Biochemist: The target is a conserved protein from Lactobacillus crispatus: MYKIVFYQDKNGRREVEEYLKRISSSKQLNDKRVAGKLCYQLELLELLGPQIEYPQARFLRGLKYPIWELRPLPERVFFIAWQKDNFVLLSHYTKDQNKTDIKQLNHAIRLADDWFERFGK

The starting nanobody, numbered sequentially, is: QVQLVESGGGLVQPGGSLRLSCAASGFTFSEYGMYWVRQPPGKGLEWVSGIFASGSIKIYADSVEGRFTIIRDNDKKMVYLQMTSLKTEDTAVYYCAKGGGFVSEGGGDYEGQGTQVTVSS

Computed backbone of the complex, before any changes:
């Protein structure tokens, strides 16, 4: 099995873990649906690793790092492979129709930079 | 057929401890995440905690974090909820639930009658 790691910044913030906790505890139906999808996709990532398939996850091309996204629609969760059999969950966002994701991708890249700088590739 | 049997509930004073058990059968236990949900008197289901298939990730509702510990034993097909520092607001029927078919209306796939926890002076 592969290991899921939550990115943690220098202040101890764990954006994706805090998000998953929040939506799992939410009384809002949309949050409950996303929580279910995200948990299912994380279980698949633990089991399948890089064999995880679209539409559950997608590889993003042309970036500084080999970044993937989980797709608990309408949310996205960016992650990277790290060392042997680890995946680091970096950040999440709600994709608006017709909105560019460049700010969200740049954020994920900055978090990957920070992770590799602190812990190595 | 999926079966989940909860036990270990009871009456306890505030500040007390209990350990809930969930015996699982009818599915490949080690491949699925497991969750605890609860239903307080006169209220709907409320998510409490989850543990991923590998046991490497444990997630807690804010209301129980630091007081409850979720544990799984894949060999015995058991999930536990170790509860400490219990409060009157923890009074509820507790259910375990199988992942992979997560919650459409605030509960998971649960099949048992649950186990009653009552925290009262």
């Amino acid at each position: 099995m592969y290991k899921i790691v939550f990115y943690q910044d220098k202040n101890g913030r764990r954006e994706v873990e805090e998000y998953l906790k929040r939506i799992s505890s939410s009384k809002q139906l949309n949050d409950k649906r996303v929580a279910g999808k995200l948990c299912y996709q994380l279980e698949l990532l633990e089991l399948l690793g890089p064999q995880i398939e679209y539409p559950q996850a997608r590889f993003l091309r042309g970036l500084k790092y080999p970044i993937w996204e989980l797709r608990p629609l309408p949310e996205r969760v960016f992650f990277i492979a790290w060392q042997k059999d680890n995946f680091v969950l970096l950040s999440h966002y709600t994709k608006d129709q017709n909105k560019t994701d460049i700010k969200q991708l740049n954020h994920a890249i900055r978090l990957a930079d920070d992770w590799f700088e602190r812990f190595g590739k | 057929q999926v079966q989940l049997v909860e036990s270990g509930g009871g009456l306890v004073q505030p500040g007390g401890s209990l350990r809930l058990s969930c015996a699982a059968s009818g599915f490949t236990f080690s491949e699925y995440g497991m969750y605890w949900v609860r239903q307080p008197p006169g209220k709907g289901l409320e998510w409490v905690s989850g543990i991923f298939a590998s046991g490497s990730i444990k997630i807690y509702a804010d209301s129980v974090e630091g007081r409850f510990t979720i544990i799984r034993d894949n060999d015995k097909k058991m999930v536990y909820l170790q509860m400490t520092s219990l409060k009157t607001e923890d009074t509820a029927v507790y259910y375990c639930a199988k992942g992979g078919g997560f919650v459409s209306e605030g509960g998971g796939d649960y099949e048992g009658q649950g186990t009653q926890v009552t925290v009262s002076s």

Structural biologist: All structures and binding effects here are computed predictions, not measurements.

Biochemist: What do the binder mutations G33S, A53N and E105I do?

Structural biologist: G33's backbone hydrogen-bonds to target E43, while A53 grazes target M1 and E46, and E105 target K32. The candidate is a predicted gain and becomes the parent, the design to build on. S33 adds a side-chain hydrogen bond to E43; N53 rests against M1 and bonds to E46 through its backbone; I105 has no steady partner. Binder G100's backbone also bonds to E43. Satisfying both glutamates probably helps.

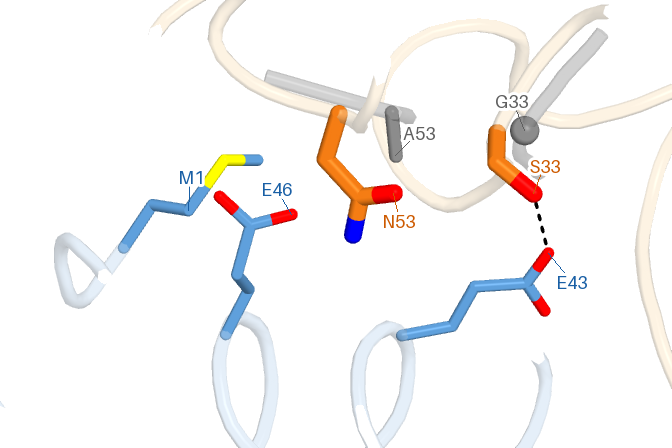
G33S and A53N near target M1, E43 and E46, with old side chains gray, new ones orange and target residues blue. Each close-up shows one of several predicted models, with close polar atoms joined by dashes; the text goes by what most predictions agree on, which may be fewer bonds.

Biochemist: What about S54G with G100R?

Structural biologist: S54 hydrogen-bonds to target E46, and G100 to target E43. The pair is predicted to impair binding. No reliable pose emerges; glycine removes a bonding hydroxyl, and arginine may be too bulky despite its complementary charge.

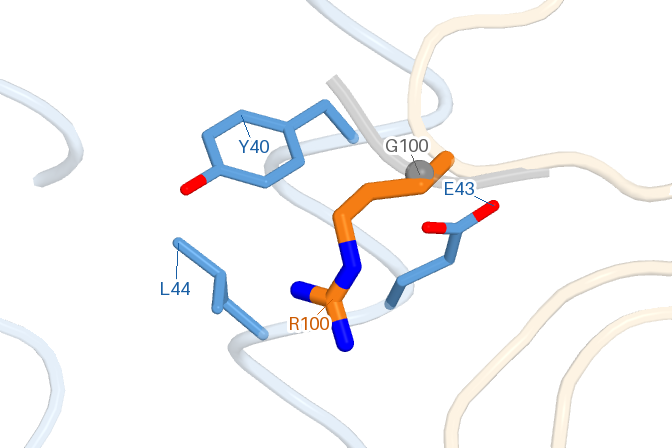
G100R near target Y40, E43 and L44.

Biochemist: And E31D with S33A?

Structural biologist: E31 lies against target L47, and S33 bonds to target E43. This is a predicted loss. The shorter D31 hardly reaches L47, while A33 keeps the backbone bond but lacks the hydroxyl's. Either could be responsible.

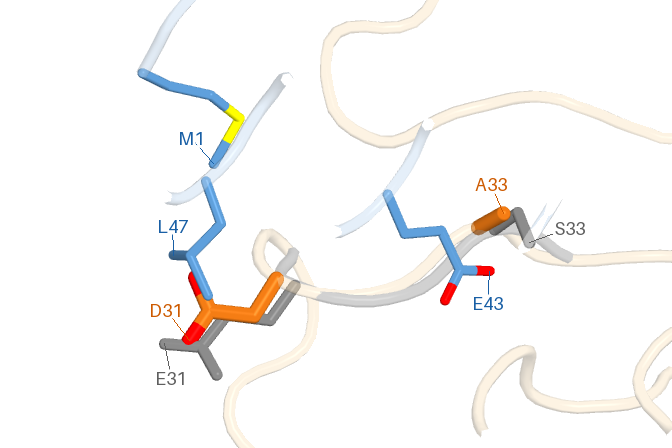
E31D and S33A near target M1, E43 and L47.

Biochemist: How does S33G fare alone?

Structural biologist: S33 holds target E43 through both backbone and side chain. Reverting it brings a large predicted loss, with no dependable pose. The hydroxyl seems important in this parent, although the starting design docks without it.

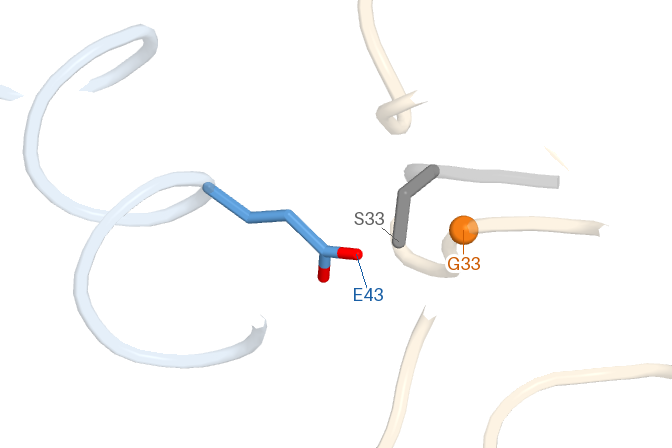
S33G beside target E43.

Biochemist: What happens with G101A and F102D?

Structural biologist: G101 skims target G36 and Y40, and F102 leans on target K37. Together the mutations are predicted to impair binding. A101 meets Y40, but D102 finds no lasting partner, and binder E31, N53 and G100 lose contacts. The lysine may offer a hydrocarbon surface for a ring more readily than a salt bridge.

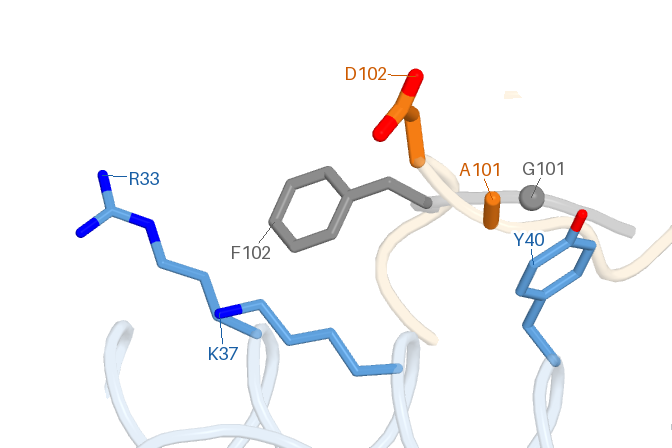
G101A and F102D near target R33, K37 and Y40.

Biochemist: And Y35T, I57D and G101S?

Structural biologist: Y35 contacts target C39, I57 sits against target I4 and F6, and G101 brushes target G36 and Y40. The predicted loss is large, and the placement uncertain. Burying aspartate against hydrophobic strand residues is a plausible cause, though it is not isolated.

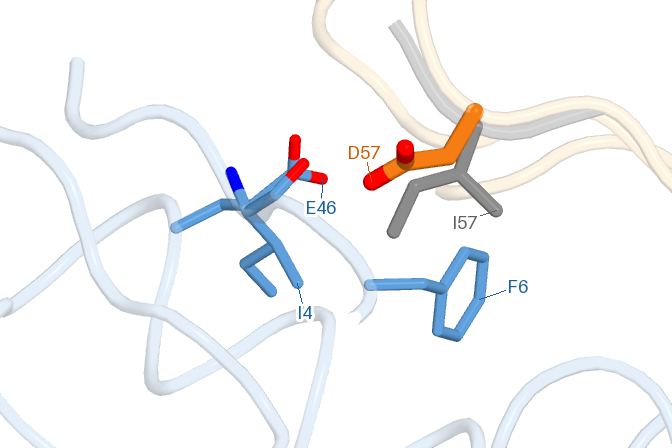
I57D overlaid on the parent's pose, near target I4, F6 and E46.

Biochemist: What does E31N do?

Structural biologist: E31 rests on target L47. The mutation is predicted to improve binding, giving a new parent. N31 touches the same leucine, so contacts don't explain the gain. Removing a negative charge near target E43 and E46 might ease repulsion.

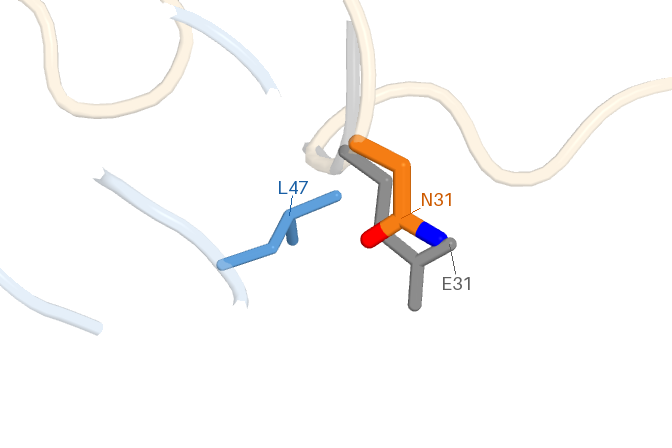
E31N beside target L47.

Biochemist: How about N31E, S33G and F102G?

Structural biologist: N31 touches target L47, S33 bonds to target E43, and F102 now only grazes target G36 and K37. A large predicted loss follows. None of the replacements keeps a steady contact, plausibly because the glycines strip away useful side chains while the negative charge returns.

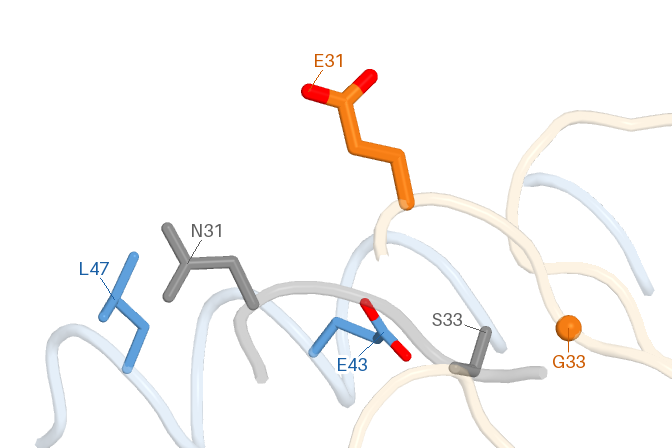
N31E and S33G near target E43 and L47.

Biochemist: And Y32F, Y35F and S54N?

Structural biologist: The tyrosines lightly touch target E43 and C39, respectively; S54 contacts target M1 and bonds to target E46. This candidate is predicted to impair binding greatly. It has no convincing pose. Each mutation removes a hydroxyl, and serine's has the clearest role, but the blame may be shared.

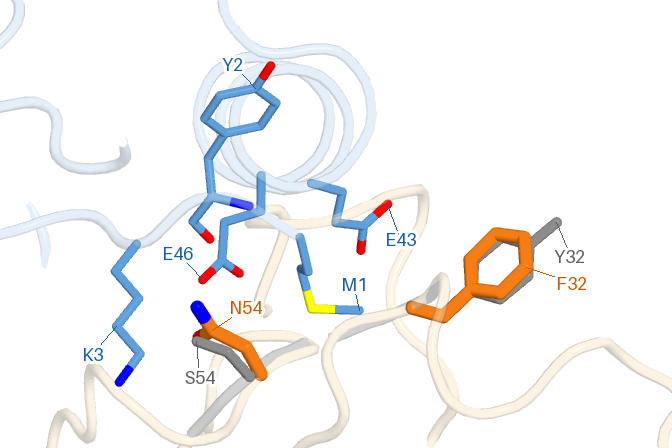
Y32F and S54N overlaid on the parent's pose, near target M1, E43 and E46.

Biochemist: What about F52L?

Structural biologist: F52 presses against target C39 and L42. Leucine gives a large predicted loss. It keeps L42 but trades C39 for target E46, perhaps filling the space along this helix less well than the ring.

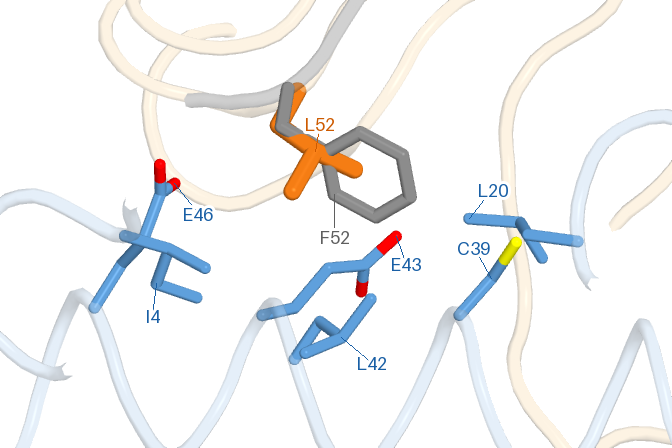
F52L near target C39, L42 and E46.

Biochemist: And N31E, N53A and I105E together?

Structural biologist: N31 contacts target L47, N53 touches target M1 and bonds to target E43 and E46, and I105 now reaches target K32. The predicted loss is large, without a trustworthy pose. This sequence is simply the start plus G33S, so that serine apparently needs support from the other changes.

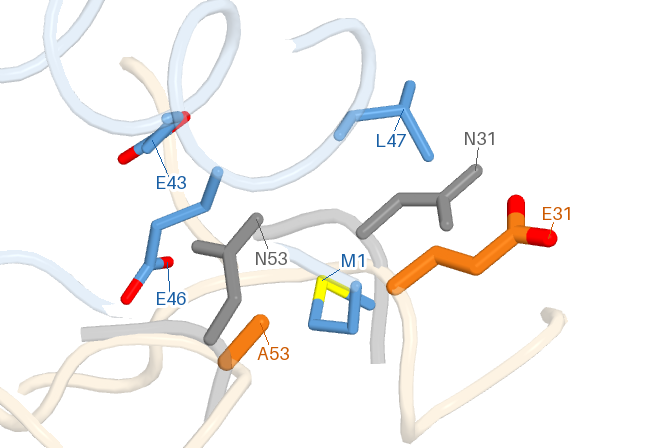
N31E and N53A near target M1, E43, E46 and L47.

Biochemist: What comes of F52M with G101L?

Structural biologist: F52 sits on target C39 and L42, while G101 skims target G36 and Y40. They are predicted to impair binding sharply. M52 retains both partners and L101 meets Y40, but binder N53 loses its bond to target E43's backbone. Added bulk at 101 or the missing ring may shift the loops.

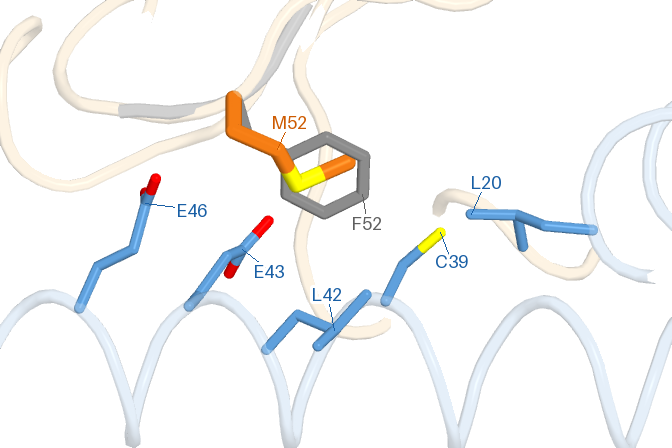
F52M near target C39, L42 and E43.

Biochemist: How do N53P, I59T and F102R fare?

Structural biologist: N53 bonds to target E43 and E46, I59 contacts target L20, and F102 brushes target G36 and K37. The result is a large predicted loss, with the pose unresolved. Proline cannot donate a backbone hydrogen bond, threonine offers less hydrophobic surface, and arginine may repel K37; any could contribute.

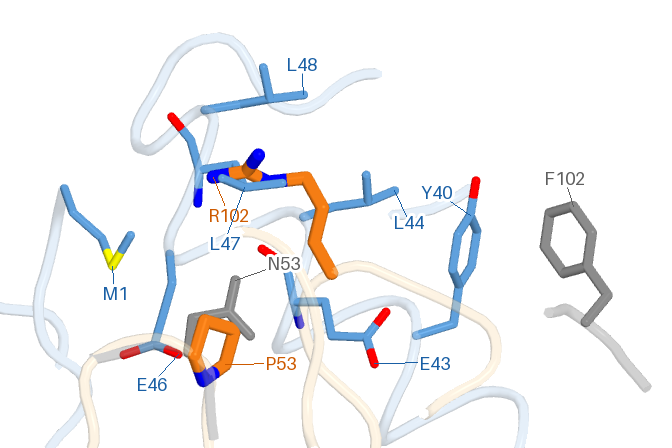
N53P and F102R overlaid on the parent's pose, near target Y40, E43 and E46.

Biochemist: And S54W?

Structural biologist: S54 sits against target M1 and bonds to target E46. Tryptophan is predicted to impair binding severely, leaving no credible pose. Along with the candidates carrying glycine or asparagine here, this suggests a need for both small size and a hydroxyl.

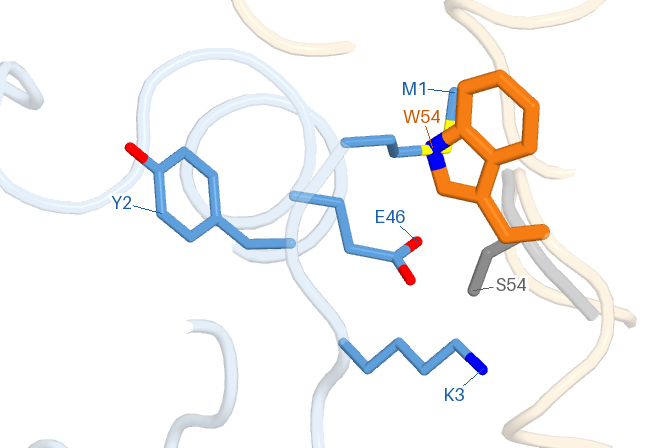
S54W overlaid on the parent's pose, near target M1, Y2, K3 and E46.

Biochemist: What about Y35I with G100A?

Structural biologist: Y35 grazes target C39, and G100's backbone bonds to target E43. Here too the predicted loss is large and the placement unclear. Even a methyl at 100 might disturb that bond, or Y35 may support the binder's loops.

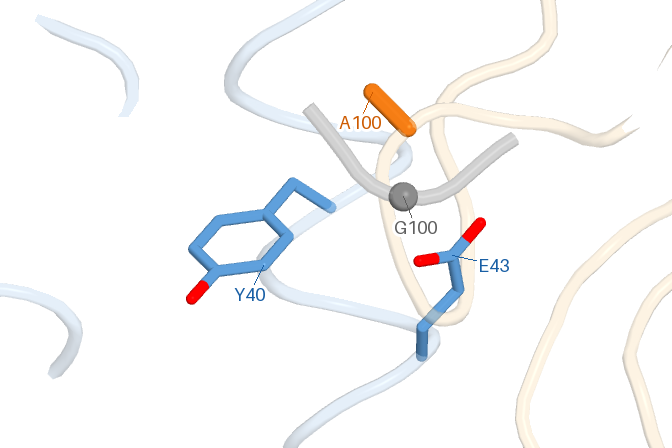
G100A overlaid on the parent's pose, near target Y40 and E43.

Biochemist: And F52L with S104P?

Structural biologist: F52 contacts target C39 and L42; S104 has no steady partner. This pair is a predicted gain and becomes the parent. L52 nestles among target I4, L42, E43 and E46, P104 meets target K32, and binder S54 adds a backbone bond to E46. Since F52L alone fares poorly, proline makes the difference alongside leucine, perhaps by stiffening its loop and reseating the binder.

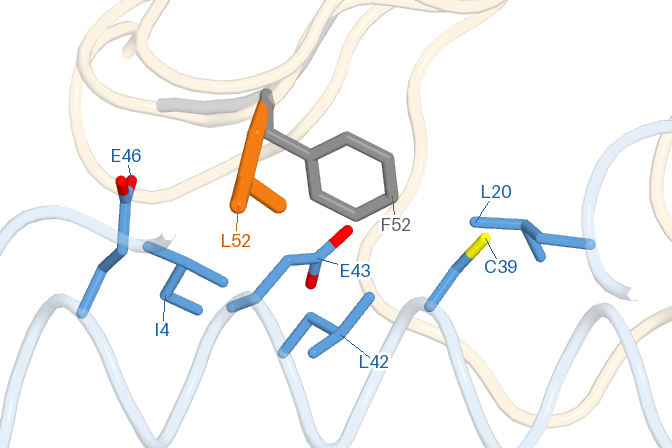
F52L near target I4, L42, E43 and E46.

Biochemist: What does G106L do?

Structural biologist: G106 makes no lasting target contact. Predicted binding is essentially unchanged, so the parent stays. L106 reaches target L29 and K32, but binder P104 loses K32, suggesting an even exchange.

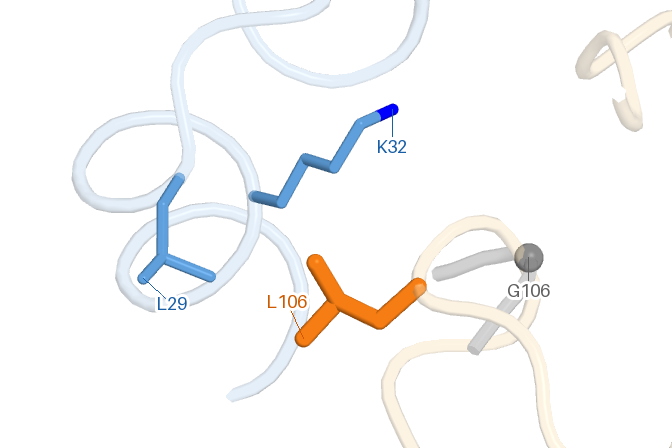
G106L near target L29 and K32, with the parent overlaid on the candidate's pose.

Biochemist: And M34S with F102Y?

Structural biologist: M34 has no steady target partner, and F102 now lies against target Y40. The pair is predicted to improve binding and is kept. Y102 contacts target K37 and Y40 and hydrogen-bonds to target Q56. Binder P104 gains target R33, and binder I105 forms a backbone-to-backbone bond with target K32. Adding a hydroxyl while keeping the ring likely helps, though S34, still without a contact, could act indirectly.

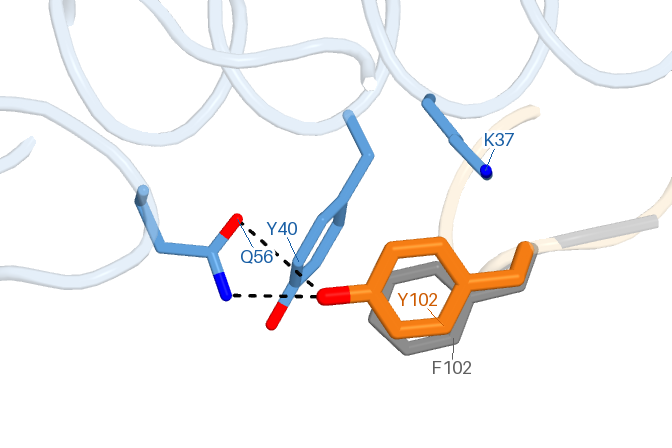
F102Y near target K37, Y40 and Q56.

Biochemist: Which design is best overall?

Structural biologist: That candidate, a large predicted gain over the start, with a confidently modelled interface. It carries E31N, G33S, M34S, F52L, A53N, F102Y, S104P and E105I: QVQLVESGGGLVQPGGSLRLSCAASGFTFSNYSSYWVRQPPGKGLEWVSGILNSGSIKIYADSVEGRFTIIRDNDKKMVYLQMTSLKTEDTAVYYCAKGGGYVPIGGGDYEGQGTQVTVSS

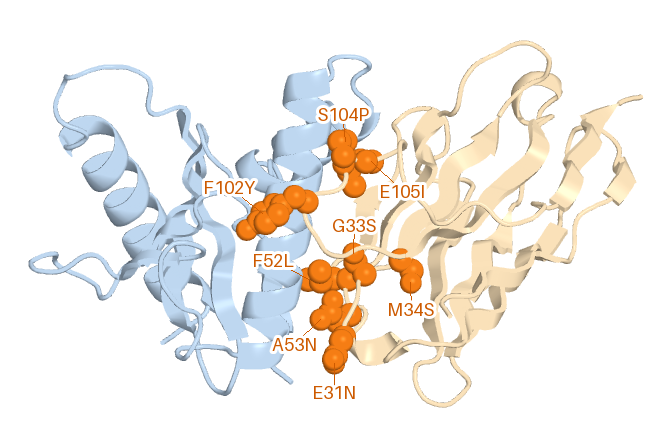
The final complex, with the target pale blue, the binder pale orange and side chains differing from the start as orange spheres.

Biochemist: What does this target want from a binder?

Structural biologist: The predictions favor compact hydrogen-bond donors around target E43 and E46: binder S33, N53, S54 and S56, plus G100's backbone, with neutral N31 nearby. Hydrophobic binder L52, I57 and I59 cover target I4, F6, L20 and L42, while binder D62 and E65 form salt bridges with target K21. Binder Y102 supplies a ring for target K37 and Y40 and a hydroxyl for Q56, and nonpolar P104 and I105 fit along the helix bearing target K32.

They argue against acids at binder 31 and 57, charge at 102, bulk at 54 or 100, and L52 without P104, although several of these warnings rest on combined mutations.